# A minibinder against a mycobacterial DUF4143 protein

A lone tryptophan marks this site on a DUF4143 domain-containing protein from Mycobacteriaceae. It lies in a largely hydrophobic loop that leads into a helix bearing acidic and polar side chains. The binder is a minibinder of 94 residues. Every structure and effect on binding described here is computed, not measured.

Target sequence: MVVRVAVHGGPAAAAQQVVDCLDAQLYAWADERELQDQVAQRLASAFPVQREKSISQRDRPDFLVTAGDLVVAVEVKVAGARNTVLRQLGRYAAHDAVTAVVLASGRRTLLAGVPTMIHGKPIAVALLAGGL

Starting binder: LIEKFEKLLQMQKEFVKKYGIKSKAIARFIRNLERTIKLLKEAEAEGDEKAARFLKNYILLVMKLVINRMKKEKPSPEIDEMRRMWEEIEREAQ

Here is the predicted structure of the unmutated complex.
Amino acid sequence: MVVRVAVHGGPAAAAQQVVDCLDAQLYAWADERELQDQVAQRLASAFPVQREKSISQRDRPDFLVTAGDLVVAVEVKVAGARNTVLRQLGRYAAHDAVTAVVLASGRRTLLAGVPTMIHGKPIAVALLAGGL
Amino acid sequence: LIEKFEKLLQMQKEFVKKYGIKSKAIARFIRNLERTIKLLKEAEAEGDEKAARFLKNYILLVMKLVINRMKKEKPSPEIDEMRRMWEEIEREAQ
Repeated sequence: MVVRVAVHGGPAAAAQQVVDCLDAQLYAWADERELQDQVAQRLASAFPVQREKSISQRDRPDFLVTAGDLVVAVEVKVAGARNTVLRQLGRYAAHDAVTAVVLASGRRTLLAGVPTMIHGKPIAVALLAGGL
Repeated sequence: LIEKFEKLLQMQKEFVKKYGIKSKAIARFIRNLERTIKLLKEAEAEGDEKAARFLKNYILLVMKLVINRMKKEKPSPEIDEMRRMWEEIEREAQ
């Protein structure tokens, strides 16, 4: 087996840790608030979390998660146009305080085709599985 | 533990019937609970401990959502009884 010579630690690894944490449970919701509450509890079980903390006059990510001294912005979406969501994530990534971004959704179509980088910072996606 | 899940589900169904609850969300969650308890039985019969743990946690999550929504529809002593049973099941599932 060939071991990868270059492994990106830091921001990409922090985003992946957040994604792995979110993957550890199933979710159920009838509205976005219910989903956000479940995500909040899941994240807080593993990381320091600031919920709905403004990072500018315009930008307030659903969560700011501290993973290994790095800050990951997490946004939960149940609906919306992909381009509108990407612009929102780009605004988060533009802030020096944010080192990586995670887009979390129960909708596979919203997660499809999301780029892995914006403004030089990684984006990871988390599918919030549920509805058995 | 499955017996306790089934008892709490029955209490939720009886609450819906008694108070004429019309919520589509509650109805969908109750159908989800029926299906998921069946899956839990299958996972335990197969010895799939990881799947069983995931399903138990999920059932508890959905039952809590149902209780909270039922409280908004009709606050009543039955809500407190269901919450106490939910907490008992949560402790046993740990």

At the start, Phe29 on binder helix 2 rests against target Trp29 and Ala30. Binder helix 3 lays Phe54, Tyr58, Leu61, Leu65 and Arg69 along the target's loop and adjoining helix. Each mutant is built from and compared with the working design, the best so far, which is initially the starting binder. Mutations carry forward only when the mutant is predicted to bind better.

## The tryptophan loop and the adjoining helix

L61V is predicted to weaken binding. Binder Leu61 lies against target Tyr27 and Gln38, whereas the valine mutant cannot be placed reliably on the target. Valine, one carbon shorter, may not reach far enough.

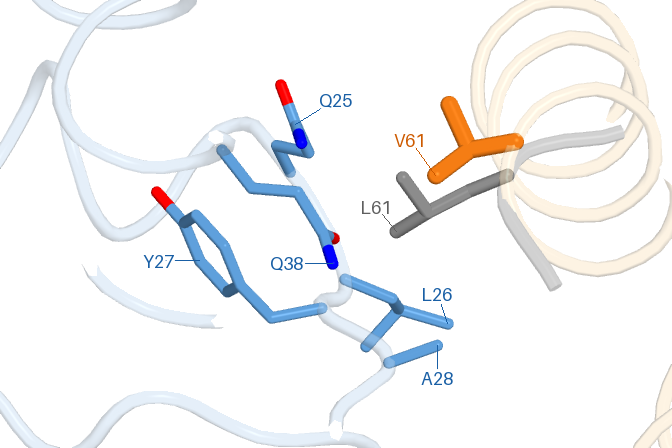
L61V near target Tyr27 and Gln38, with the old side chain in gray, the new one in orange and target residues in blue. In every panel, a dashed line is a polar contact in that particular model; only those that persist from model to model count as bonds in the text.

F29S is expected to hurt. The ring of binder Phe29 covers target Trp29 and Ala30, and with serine the binding arrangement becomes uncertain. A small polar group probably cannot replace that hydrophobic surface.

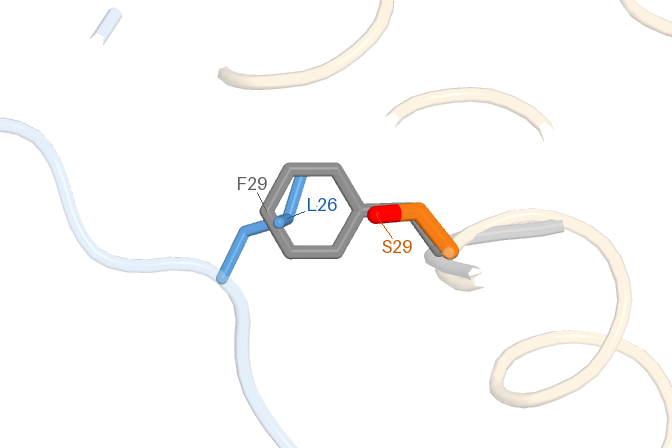
F29S with target Leu26, the old binder overlaid on the new pose.

T36F with F54I leaves predicted binding about the same, and neither is kept. Binder position 36, on helix 2, only grazes target Leu132 with either side chain. At binder position 54, contact shifts from target Ala24 to Leu26, perhaps an even trade.

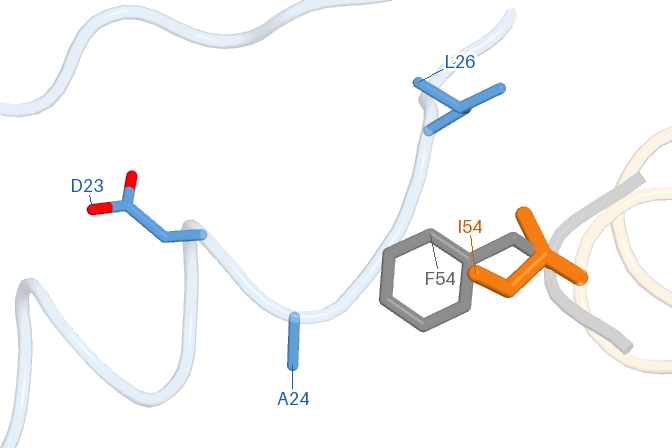
F54I beside target Asp23, Ala24 and Leu26.

R69I is predicted to impair binding. Binder Arg69 forms salt bridges with target Asp31 and Glu34, while the mutant yields no dependable complex. Isoleucine offers neither charge nor side-chain hydrogen bonds, which likely makes it a poor partner for these acids.

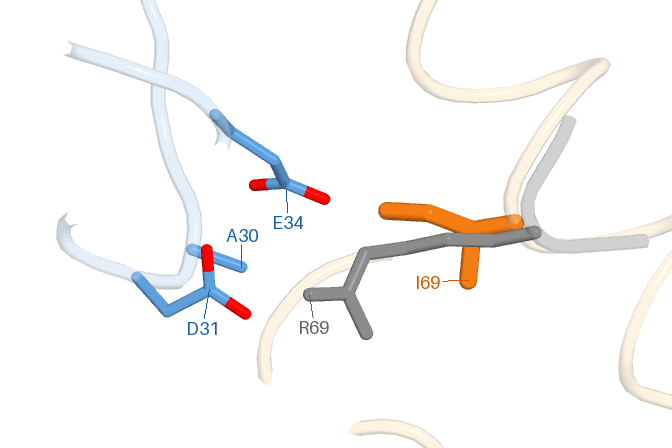
R69I beside target Ala30, Asp31 and Glu34.

Together, F54Y and Y58R are expected to hurt. Binder Phe54 touches target Ala24, and binder Tyr58 spans target Leu26, Tyr27 and Ala28; the mutant's contacts are unresolved. Replacing a ring with a charge over this hydrophobic stretch is a plausible cause, though either mutation could contribute.

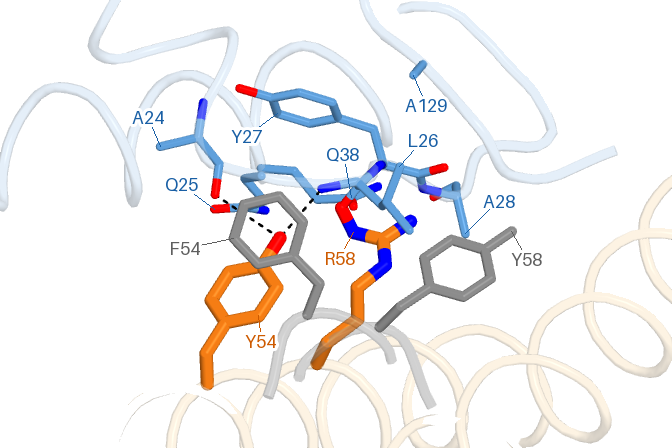
F54Y and Y58R along target Ala24 through Ala28.

Pairing L65Y with R69A is predicted to weaken binding. Binder Leu65 sits against target Ala28 and Glu34, beside the salt bridges of binder Arg69, and the mutant has no well-defined placement. Tyrosine may crowd the spot, and alanine cannot pair with the acids.

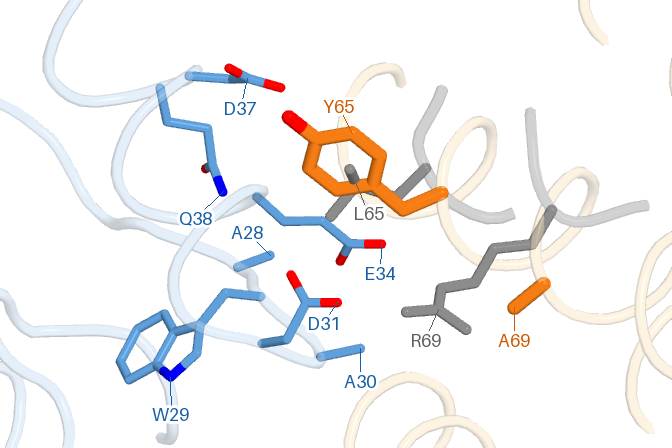
L65Y and R69A near target Ala28, Asp31 and Glu34.

For N32M with Y58L, the prediction is impaired binding. Binder Asn32, on helix 2, only brushes target Gly131 and Leu132, so losing the broad loop contact of binder Tyr58 is one possible cost. The mutant gives no trustworthy structure, however, and the two effects cannot be separated.

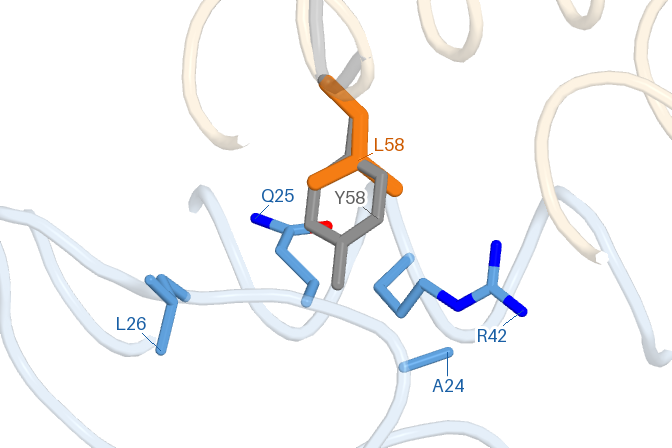
Y58L with target Ala24, Gln25, Leu26 and Arg42, the old binder overlaid on the new pose.

## The helix 2 flank and the target's C-terminus

R35I makes no appreciable difference to predicted binding and is set aside. Binder Arg35 skims target Leu132, the last residue of the chain, while isoleucine makes no lasting contact. That light touch apparently contributes little in this design.

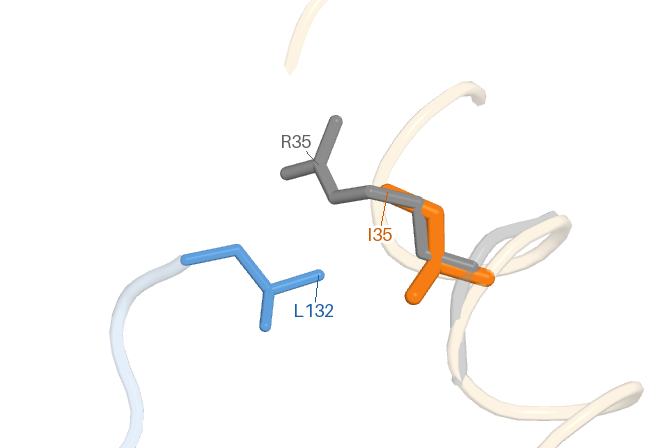
R35I near target Leu132.

R28N combined with F29I is expected to hurt. Binder Arg28 lightly touches target Trp29 and Ala30, the pair that binder Phe29 covers, and the mutant cannot be positioned with confidence. The loss of the ring, the arginine or both could be responsible.

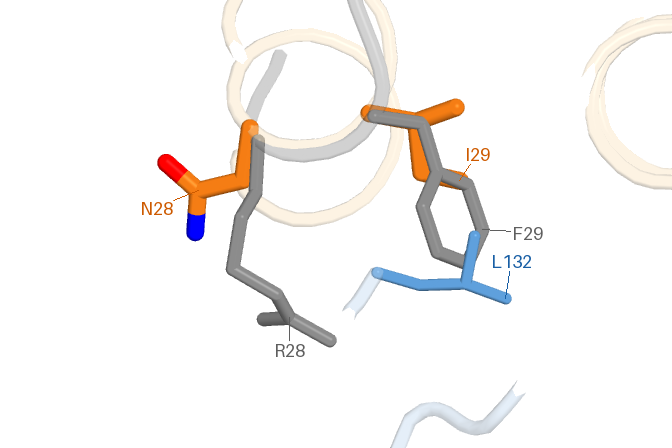
R28N and F29I with target Leu132, the old binder overlaid on the new pose.

The mutant carrying N32F and L65M is predicted to bind more weakly. In the working design, binder Asn32 borders target Gly131 and Leu132, and binder Leu65 meets target Ala28 and Glu34; where the new side chains sit is uncertain. A bulky ring may not fit at the edge, or flexible methionine may pack less snugly than leucine.

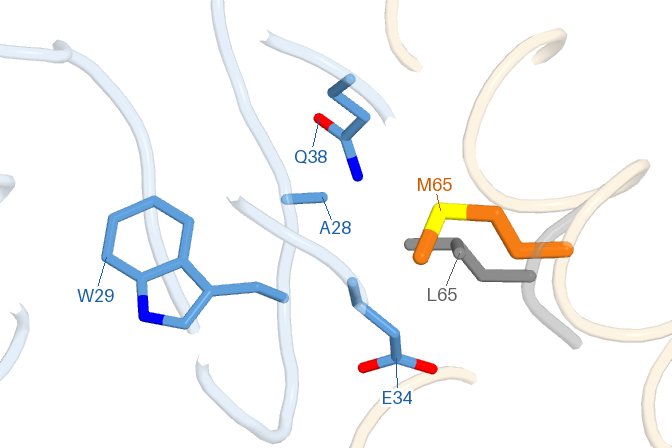
L65M near target Ala28, Trp29, Glu34 and Gln38.

R28T is predicted to impair binding. Binder Arg28 makes only glancing contact with target Trp29 and Ala30, yet threonine leaves the complex poorly defined. So light a contact does not explain the result.

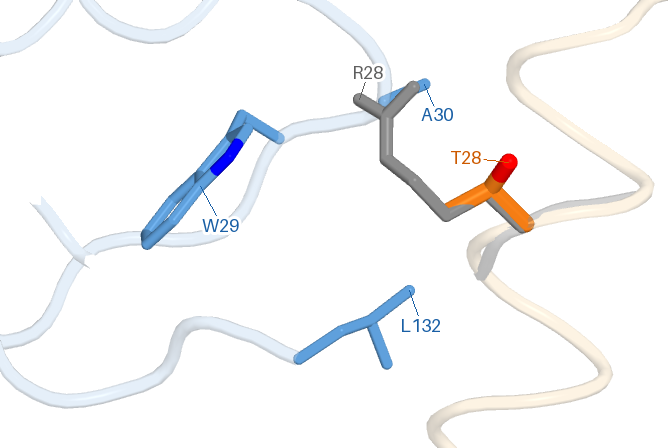
R28T with target Trp29, Ala30 and Leu132, the old binder overlaid on the new pose.

## Helix 3 along the target loop

L61F is expected to hurt. Binder Leu61 fits against target Tyr27 and Gln38, but no reliable arrangement emerges with phenylalanine. Taken with the valine mutant, this suggests a space that tolerates neither a smaller side chain nor a much larger one.

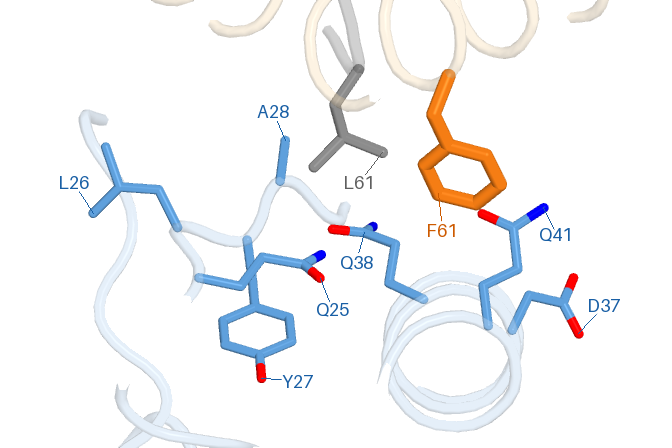
L61F among target Tyr27, Asp37, Gln38 and Gln41.

L61F together with L65I is predicted to weaken binding. The two binder leucines cover target Tyr27, Ala28, Glu34 and Gln38, and the mutant's contacts cannot be established. Since L61F is unfavorable alone, this says little about isoleucine at position 65, except that it does not compensate.

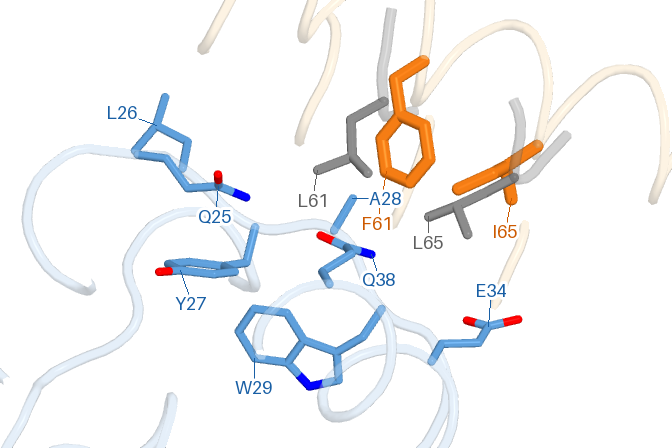
L61F and L65I near target Tyr27, Ala28, Glu34 and Gln38.

F54L is predicted to strengthen binding greatly, and this mutant becomes the working design. Where binder Phe54 rests on target Ala24, leucine lightly brushes Ala24, Gln25 and Leu26. Farther along the helix, binder Val62 gains contact with target Ala28. Leucine's own contacts are modest, so it may act by letting helix 3 settle better against the loop. Shape probably matters as well as size, since isoleucine here, tested alongside T36F, brings no gain.

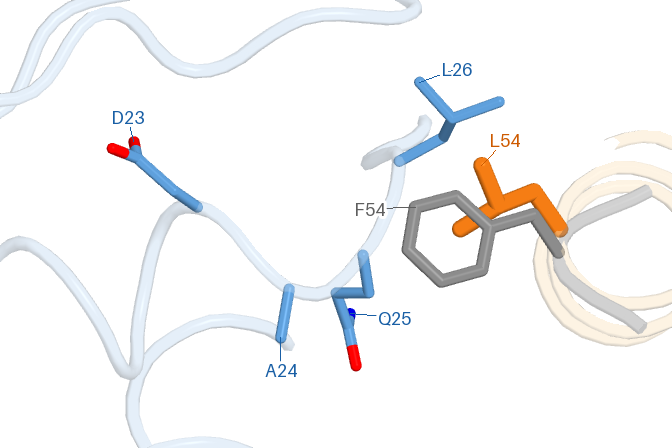
F54L beside target Asp23, Ala24, Gln25 and Leu26.

## The acidic edge and the hydrophobic center

T36A with R69H is expected to help, and both join F54L in the working design. Binder Thr36 has no persistent target contact at this stage, and alanine just reaches target Leu132. Binder His69 trades arginine's salt bridges with target Asp31 and Glu34 for a hydrogen bond and packing with Glu34, which suggests that a polar partner can serve without a salt bridge.

Elsewhere, binder Arg28 gains a hydrogen bond to the backbone of target Trp29, and binder Arg35 and Tyr58 close in on target Leu132. Binder Tyr58 leaves target Gly130, and binder Val62 leaves target Ala28. The smaller alanine may make room for the target's tail, but neither mutation is tested alone.

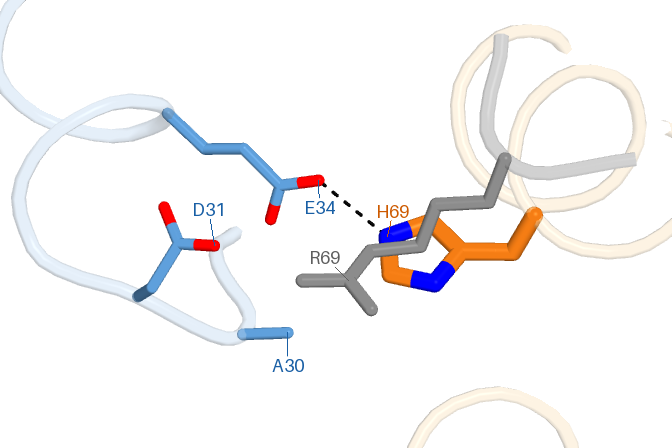
R69H beside target Ala30, Asp31 and Glu34.

F29Y and L65F together are predicted to impair binding severely. In the working design, binder Phe29 covers target Ala28, Trp29 and Ala30, and binder Leu65 meets target Ala28 and Glu34. The mutant has no credible docked arrangement. Both mutations add bulk around target Ala28, so crowding by either is plausible.

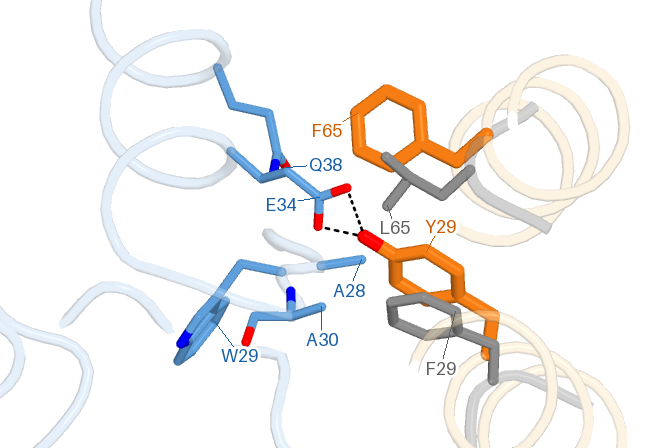
F29Y and L65F around target Ala28, Trp29, Ala30 and Glu34.

A52S with L61I is predicted to improve binding, and both are carried forward. Binder position 52, on helix 3, makes no sustained target contact as alanine or serine. Binder Ile61 keeps leucine's contact with target Gln38 but loses the one with Tyr27. Unlike valine and phenylalanine, isoleucine preserves leucine's volume, which may be why it fits. The contacts do not explain the gain, which could come from either mutation.

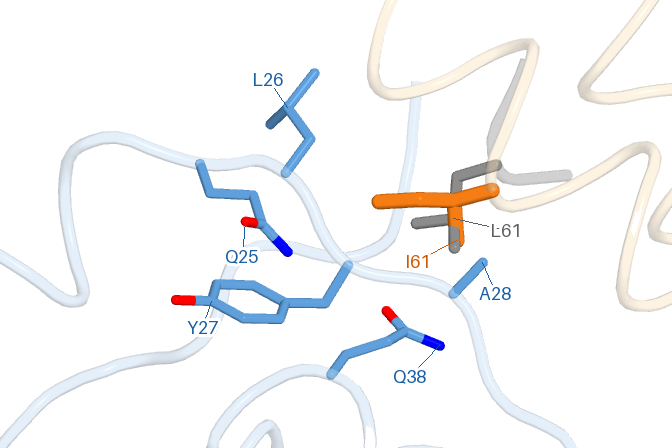
L61I near target Tyr27, Ala28 and Gln38.

F29L is expected to hurt badly. Binder Phe29 lies on target Trp29 and Ala30, whereas leucine holds no stable contact with the target. A new contact between binder Tyr58 and target Ala28 evidently does not make up for this. Hydrophobicity alone seems insufficient here, and the reach and flat face of the phenyl ring probably matter.

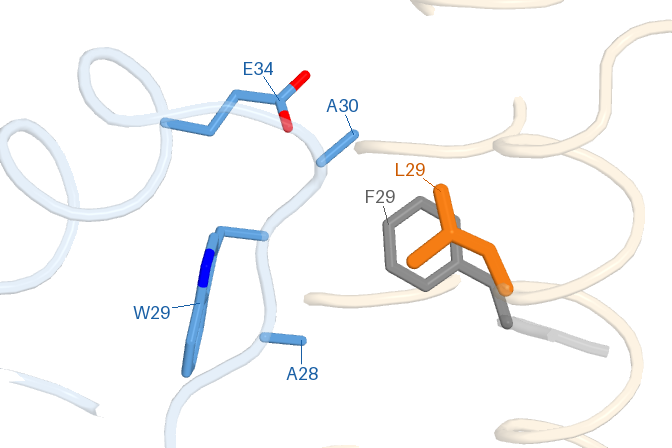
F29L beside target Ala28, Trp29 and Ala30.

## The whole interface

The best design carries T36A, A52S, F54L, L61I and R69H. It is predicted to bind far better than the starting binder, and its interface is modelled with confidence.

Final binder: LIEKFEKLLQMQKEFVKKYGIKSKAIARFIRNLERAIKLLKEAEAEGDEKASRLLKNYILIVMKLVINHMKKEKPSPEIDEMRRMWEEIEREAQ

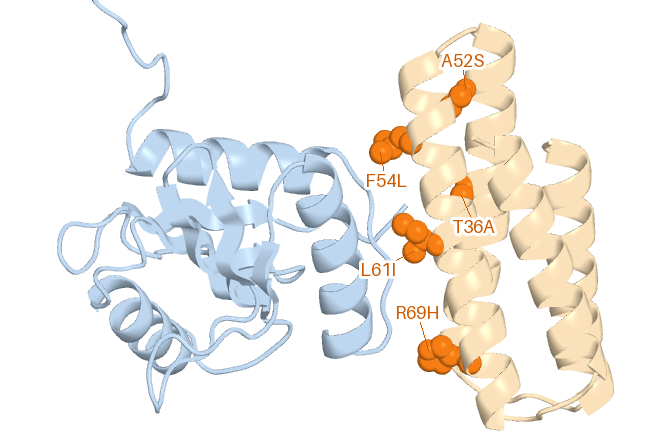
The final complex, with the target in pale blue, the binder in pale orange and the side chains that differ from the start as orange spheres.

On binder helix 2, the predictions favor Phe29 against target Trp29 and Ala30, with binder Arg28 hydrogen bonding to that tryptophan's backbone. Binder Arg35 and Leu39 hold target Leu132, the arginine also bonding to its backbone, although position 35 matters little in the starting design.

On binder helix 3, they favor Leu54 beside target Gln25 and Leu26, the clearest single gain, and Tyr58 across target Leu26, Tyr27 and Leu132. Medium-sized aliphatic side chains suit the middle, with binder Ile61 on target Gln38 and binder Leu65 on target Ala28 and Glu34. Binder position 69 appears to need a polar partner for target Glu34, such as histidine or arginine.

The predictions argue against serine or leucine at binder position 29, threonine at 28, valine or phenylalanine at 61, and isoleucine at 69. Replacing binder Asn32, Tyr58 or Leu65 also looks unfavorable, though that evidence comes only from paired mutations.